# Fitting a nanobody to an acidic helical surface

How does a protein grip a surface where acidic side chains lie among small nonpolar patches? Carboxylates are costly to strip of water unless they gain polar partners, while nonpolar patches need a close fit. This is the problem posed by our target, a bacterial four-helix bundle protein.

Target: MREDGDLFGFERLDVWREAVDLSCAIYELTKAFPREEMFGISAQIRRAGVSVAANIAEGTSRSSSRDQARFFEIAYGSLNETMTLLHIALRQQFLCSETFIELRRQIAGIRRMLSGLKRSTLHGSNPSLNPKHRLNELWNRR

Starting nanobody: QVQLVESGGGLVQVGGSLRLSCVVSGSISTFILVGWYRQAPGKRREMVADITSSGRTSYAGSVKGRFTISRDNAKKTSYLQMNNVKPEDTGVYYCRLLYSNPYWGQGTQVTVSS

Predicted structure:
Amino acid sequence: MREDGDLFGFERLDVWREAVDLSCAIYELTKAFPREEMFGISAQIRRAGVSVAANIAEGTSRSSSRDQARFFEIAYGSLNETMTLLHIALRQQFLCSETFIELRRQIAGIRRMLSGLKRSTLHGSNPSLNPKHRLNELWNRR
Amino acid sequence: QVQLVESGGGLVQVGGSLRLSCVVSGSISTFILVGWYRQAPGKRREMVADITSSGRTSYAGSVKGRFTISRDNAKKTSYLQMNNVKPEDTGVYYCRLLYSNPYWGQGTQVTVSS
Repeated sequence: MREDGDLFGFERLDVWREAVDLSCAIYELTKAFPREEMFGISAQIRRAGVSVAANIAEGTSRSSSRDQARFFEIAYGSLNETMTLLHIALRQQFLCSETFIELRRQIAGIRRMLSGLKRSTLHGSNPSLNPKHRLNELWNRR
Repeated sequence: QVQLVESGGGLVQVGGSLRLSCVVSGSISTFILVGWYRQAPGKRREMVADITSSGRTSYAGSVKGRFTISRDNAKKTSYLQMNNVKPEDTGVYYCRLLYSNPYWGQGTQVTVSS
């Protein structure tokens, strides 16, 4: 479906793709949560999951490496919020441990990629001269 | 309400190929993990292959290089391509969907004959 000439830069990032898939999985999972949680934990975890992908995409639009890293840090925080809400949902028995373990594995993978992305954005170039160079290198690893 | 229907089982000669399908029906737009398990007579059910919503695959060592799991999200279907089958691949193959809880299909028989 995707062609290089038609893609936004963030659409080529593995970490963004994984974050979108996680958000979709959370939407499916929370359909099975108790209906009284519609405006409680179901809404909270959906927002946290969406925020991960959204802040990754936002970071790619920023002109300075510091601004880019700031949004990746916000995404990282949203990922931690998502994991915390999954722990709560597990203790409330809204999902089984097998599903929790799989989602935890997916979140851990995204966390590792986000840490790498933030680190390469801050340490790999002069932010004022070439802020997008590191993102291009990650894009071209395909 | 989620239902899984396996198909594509049957008799296959040693060294041959089969393609299993698992159609997920009900009110679901994606899945966290879908997989294939098998059970030989008198044996415990074992994992064969699984695939995540992101497309990551895992395989049992006994089938690695011979079997391929794939998915078609538009059709809500998972496939298990079985190549170079061996007698030890004989068993009932179950589709499993991981959602809020695990869901299982009814199974489809695969029999490898010499």

All structures here are computed, and whether a substitution strengthens, weakens or maintains binding is likewise decided by calculation, not experiment.

Numbering runs sequentially along each chain, without an antibody scheme, and residues belong to the binder unless marked as the target's. Each variant is built on and compared with the template, the best design so far.

## S29F+S53T+Y99S

Problem: S29 in CDR1 and Y99 in CDR3 both hydrogen-bond to target E28, while S53 in CDR2 grazes target D21 and Q106. What follows from changing all three?

Solution: The variant scores far below the template, with no reliable pose. Losing the side-chain bonds around that glutamate may be responsible.

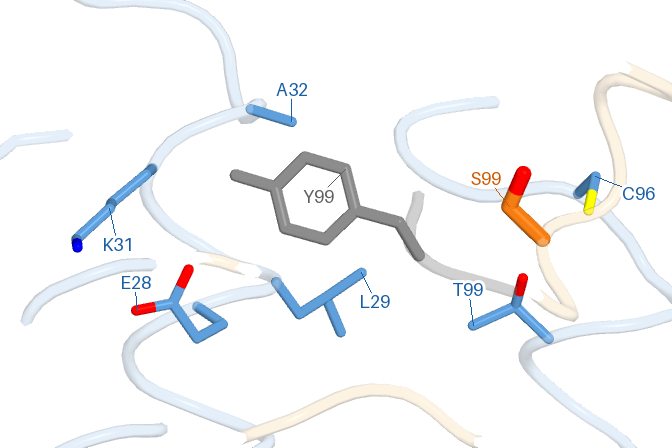
Y99S overlaid on the template's pose near target E28, A32 and T99, with the old side chain gray, the new one orange and target residues blue. Only one of the repeated predictions is pictured each time, with dashes for its possible hydrogen bonds; the description keeps to bonds found in a majority of the models.

## L98S+P102Y

Problem: In CDR3, L98 rests against target E98, T99 and E102, and P102 skims target C96 and E98. Can serine and tyrosine replace them?

Solution: The pair is predicted to impair binding, and its placement is uncertain. Serine offers less nonpolar surface, and removing proline may loosen the loop.

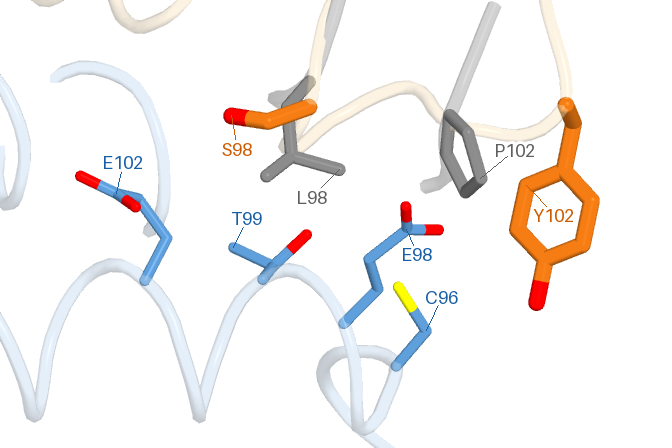
L98S+P102Y overlaid on the template's pose near target C96, E98, T99 and E102.

## I28K+L98Y

Problem: I28 in CDR1 only brushes target E28, while L98 lies against target E98, T99 and E102. How do a positive charge and a ring fare?

Solution: This variant is less likely to bind, by the model. Lysine could complement the acid, but no dependable pose emerges to show it.

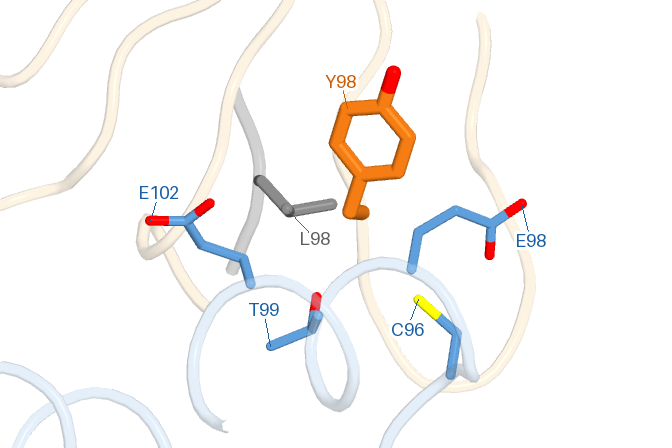
L98Y beside target E98, T99 and E102.

## S29T+S53D

Problem: S29 bonds to target E28 through backbone and side chain, and S53 sits at the edge of target D21 and Q106. What do a methyl group and a carboxylate bring?

Solution: The predicted effect is strongly negative, and the pose is unresolved. Repulsion between D53 and target D21 is a plausible cause.

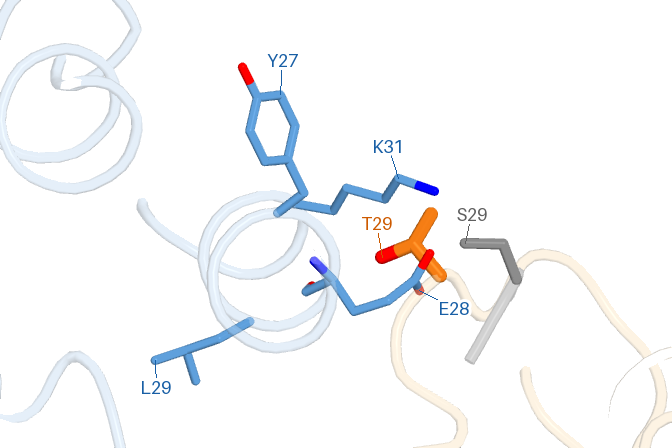
S29T overlaid on the template's pose near target E28 and K31.

## L33F+T52P+L98V

Problem: L33 in CDR1 and L98 both lean on target E102, which T52 in CDR2 just reaches. What happens when all three change shape?

Solution: We expect a much weaker binder, and the model cannot place it securely. Proline may distort CDR2, or the new nonpolar shapes may fit poorly.

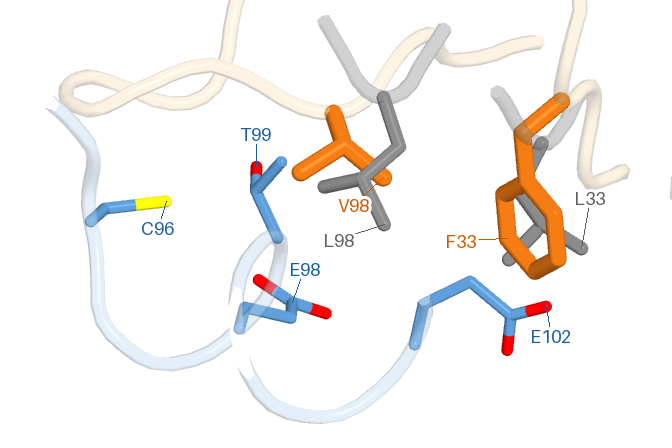
L33F and L98V overlaid on the template's pose near target E98, T99 and E102.

## I28H+T30N+S54N

Problem: I28 brushes target E28, T30 in CDR1 contacts target C24 and E28, and S54 in CDR2 hydrogen-bonds to target E18. Do histidine and two amides suit these positions?

Solution: They score far below the template. Without a trustworthy pose, contacts cannot explain why.

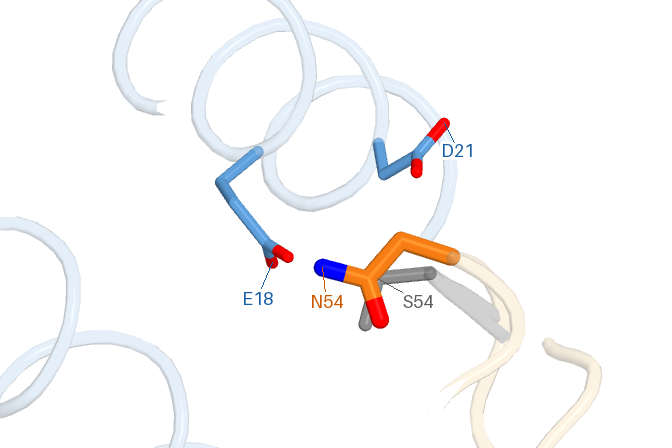
S54N overlaid on the template's pose near target E18 and D21.

## T30F+T52K

Problem: T30 lies on target C24 and E28, and T52 grazes target E102 and Q106. Is there room for larger side chains?

Solution: Predicted binding is about unchanged, so the template stays. F30 spreads across target D21, C24, A25 and E28, and K52 meets target E102 without a salt bridge. More contact does not guarantee a gain.

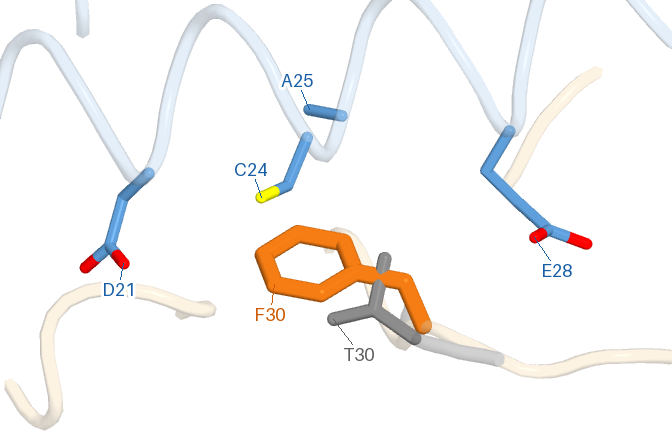
T30F beside target D21, C24, A25 and E28.

## S53T+S100W

Problem: S53 lightly touches target D21 and Q106, while S100 in CDR3 forms a backbone-to-backbone hydrogen bond with target C96. What does extra bulk do here?

Solution: It is predicted to impair binding severely, leaving no clear pose. Tryptophan may crowd the backbone pairing, though S53T has now appeared in two poor variants.

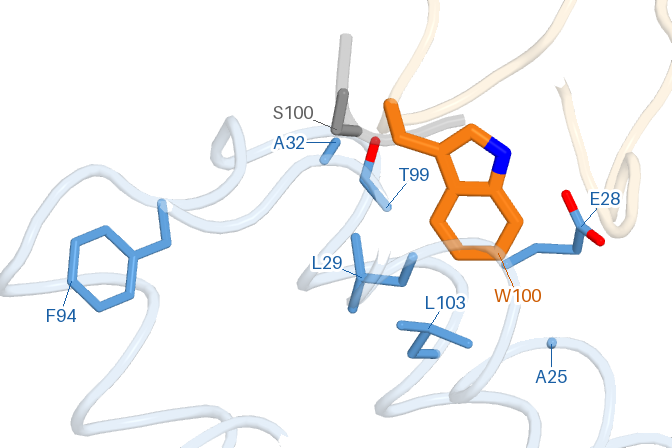
S100W overlaid on the template's pose near target L29, A32, F94 and T99.

## S29T+T52S

Problem: S29 hydrogen-bonds to target E28, and T52 skims target E102 and Q106. Does it matter if one gains a methyl group and the other loses one?

Solution: The pair is predicted to improve binding and becomes the template. T29 keeps the bonds to target E28 and adds one to target K31. S52 remains peripheral, but S53 now bonds to target Q106, and R56 forms a salt bridge with target E102. Since threonine is accommodated at 29, S53D looks the likelier cause of the earlier loss.

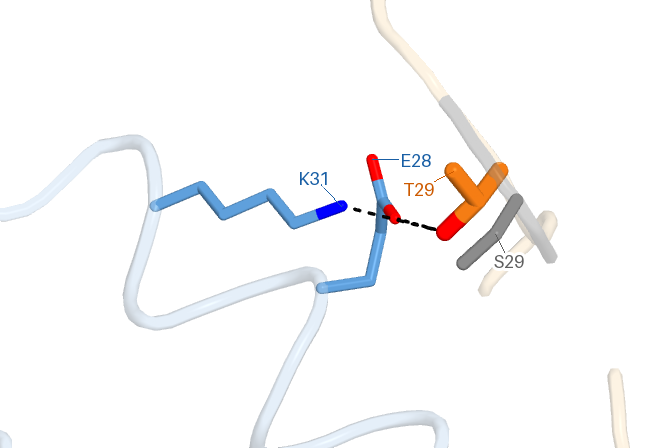
S29T beside target E28 and K31.

## T30N+I32H+P102Y

Problem: T30 contacts target E28, I32 in CDR1 nestles against target L29, T99 and L103, and P102 grazes target C96. Can more polar residues serve?

Solution: The variant is far less likely to bind, by the model, and its pose is undetermined. Histidine may be a poor match for the target's leucines.

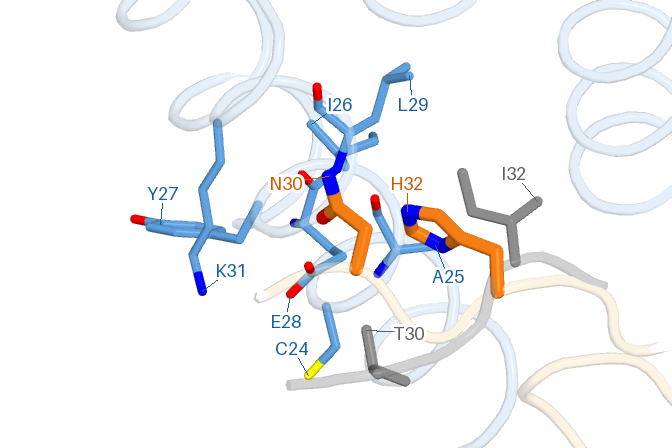
T30N and I32H overlaid on the template's pose near target C24, A25, E28 and L29.

## T57I+S100A

Problem: T57 in CDR2 has no lasting target contact, and S100 pairs with the backbone of target C96. What does removing both hydroxyls do?

Solution: The predicted effect is negative. A100 keeps the pairing and adds a backbone bond to target T99, while I57 stays clear. However, S53 loses its bond to target Q106 and Y99 its bond to target E28, suggesting a shift across the interface.

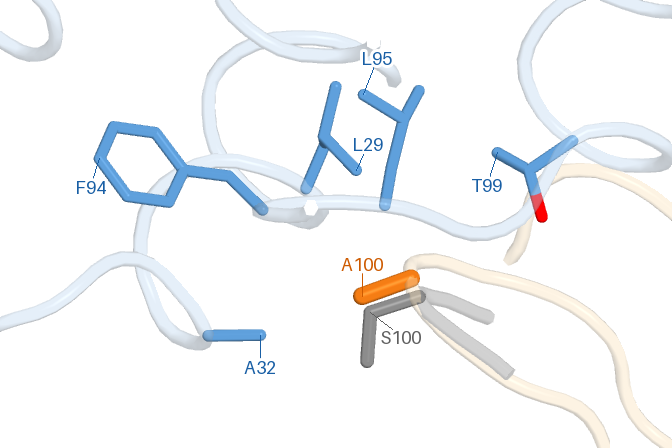
S100A beside target F94, L95 and T99.

## S54W+L98I+Y99R

Problem: S54 now just reaches target D21, L98 contacts target E98 and T99, and Y99 lies against target E28 and A32. How do an indole, a moved branch and a positive charge fit?

Solution: The variant scores far below the template and has no credible pose. Arginine near an acid is evidently not enough in this combination.

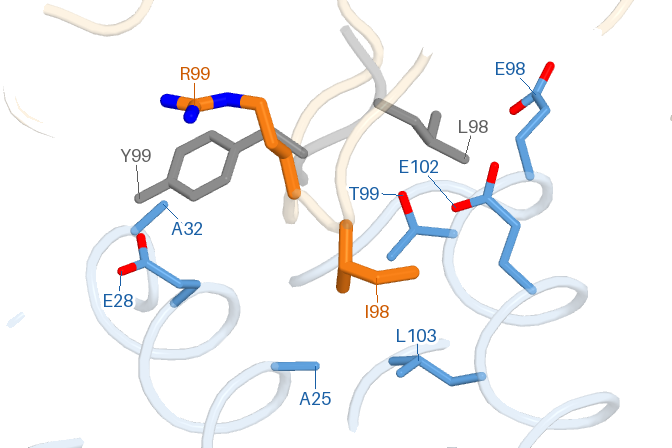
L98I and Y99R beside target E28, A32, E98 and T99.

## I32L+L33Y+Y99V

Problem: I32 touches target L29, T99 and L103, L33 touches target E102, and Y99 touches target E28 and A32. What if this bulk is redistributed?

Solution: A weaker binder is expected. Y33 gains hydrogen bonds to target E102, L103 and Q106, but L32 rests only on target A25, and V99 keeps just its backbone bond to target T99. The R56 salt bridge disappears, and D50 nears target E102, like charge against like. These costs probably outweigh the new bonds.

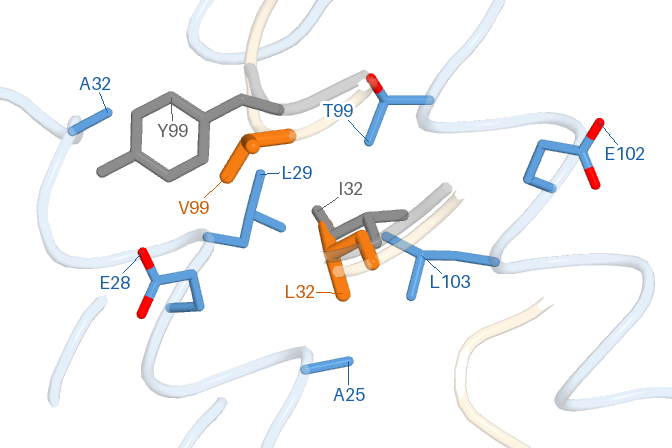
I32L and Y99V beside target A25, E28, L29 and T99.

## Y99L+S100A

Problem: Y99 contacts target E28 and A32 and bonds to the former's backbone, while S100 pairs with target C96. What happens when both become purely nonpolar?

Solution: The predicted effect is strongly positive, and this is our new template. L99 lies against target E28 and keeps its backbone bond to target T99. A100 retains the pairing, also bonds to target T99, and now touches target L95. S100A did not help alongside T57I, so leucine, or the two together, may seat the loop better.

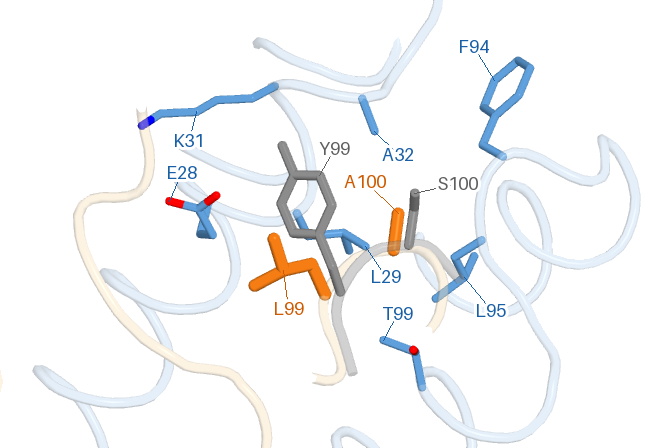
Y99L+S100A beside target E28, L95 and T99.

## T30F+L33Y+N101H

Problem: T30 now rests on target C24 and L33 on target E102, while N101 in CDR3 skims target C96 and T99. What do three rings contribute?

Solution: The variant scores level with the template, which we keep. F30 covers target D21, C24 and A25, Y33 stays on target E102, and H101 reaches target L95. As in the previous L33Y variant, the R56 salt bridge is lost, perhaps cancelling the gains.

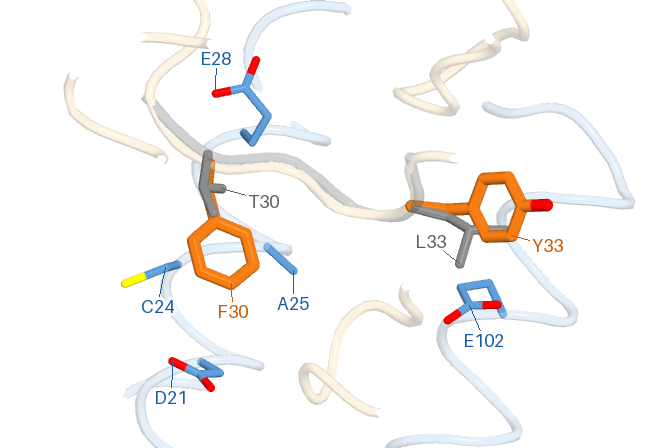
T30F and L33Y beside target D21, C24, A25 and E102.

## T30F+S54L+N101H

Problem: T30 contacts target C24, S54 grazes target E18, D21 and Q106, and N101 skims target C96 and T99. What if the two rings come with a leucine at 54?

Solution: This variant is more likely to bind, by the model, and becomes the template. F30 spans target D21, C24, A25 and E28, and H101 meets target L95. L54 lies against target E18, D21 and Q106, while S53 gains a bond to target D21. Although I32 loses some contact, the salt bridge survives. The edge over the preceding variant could come from adding L54, keeping L33, or both.

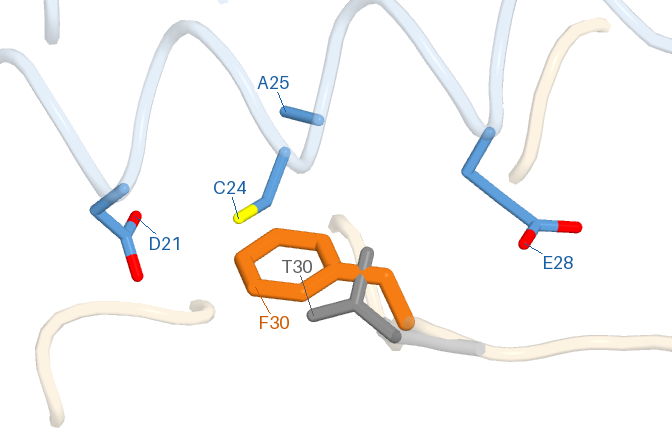
T30F beside target D21, C24, A25 and E28.

## T29S+S53R+L99Q

Problem: T29 bonds to target E28 and K31, S53 bonds to target D21 and Q106, and L99 rests on target E28. Do more polar side chains suit these partners?

Solution: They are predicted to impair binding. S29 keeps its bonds, R53 forms a salt bridge with target D21, and Q99 bonds to target E28. Yet the bond from 53 to target Q106, leucine's packing and the F30 backbone bond to target E28 all vanish. The new polar pairs may not repay the cost of shedding water.

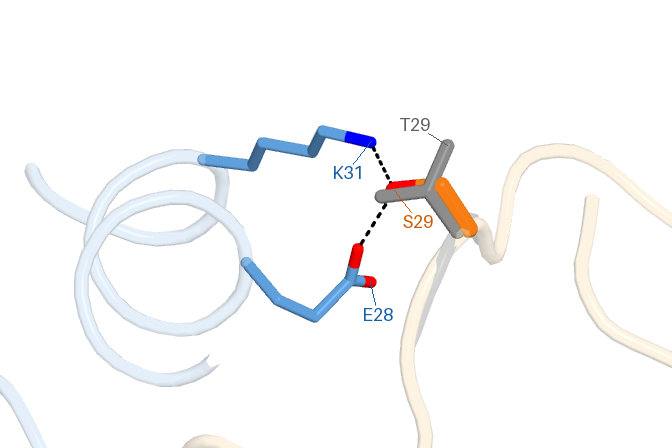
T29S beside target E28 and K31.

## R56K+L98Y

Problem: R56 in CDR2 forms a salt bridge with target E102 and lies along the like-charged target R105. L98 contacts target E98 and T99. Can lysine and tyrosine stand in?

Solution: The variant scores below the template. K56 loses the bridge but stays beside target R105, and Y98 touches only target E98. The salt bridge from R96 to target E98 also breaks, as does the S53 bond to target D21. Weakened charge pairing is a likely reason.

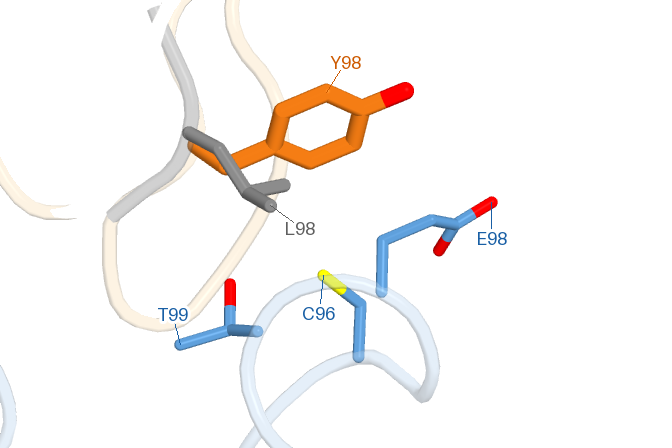
L98Y beside target C96, E98 and T99.

## What this target wants

The best design carries S29T+T30F+T52S+S54L+Y99L+S100A+N101H. It has a confidently modelled interface and is predicted to bind far better than the starting nanobody.

Final nanobody: QVQLVESGGGLVQVGGSLRLSCVVSGSITFFILVGWYRQAPGKRREMVADISSLGRTSYAGSVKGRFTISRDNAKKTSYLQMNNVKPEDTGVYYCRLLLAHPYWGQGTQVTVSS

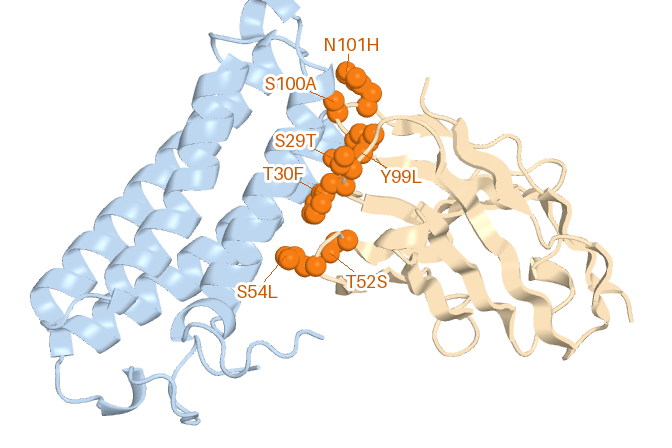
The final complex, with the target pale blue, the binder pale orange and side chains that differ from the start as orange spheres.

In CDR1, the predictions favor threonine at 29, bonding to target E28 and K31, and accept phenylalanine at 30 over target C24 and A25. I32 and L33 supply aliphatic packing. In CDR2, they favor small serines at 52 and 53, leucine at 54, and arginine at 56 for target E102. In CDR3, they favor R96 facing target E98, leucines at 98 and 99, and alanine at 100, whose backbone pairs with target C96 while it and H101 touch target L95.

Substitutions were always tested in groups, so the warnings are tentative. The predictions disfavor replacing L98 or S53, placing asparagine at 30 or tryptophan at 100, and disrupting the arginine salt bridges. Acidic as this surface is, added positive charge never came with a predicted gain, whereas well-fitted nonpolar side chains beside preserved hydrogen bonds did.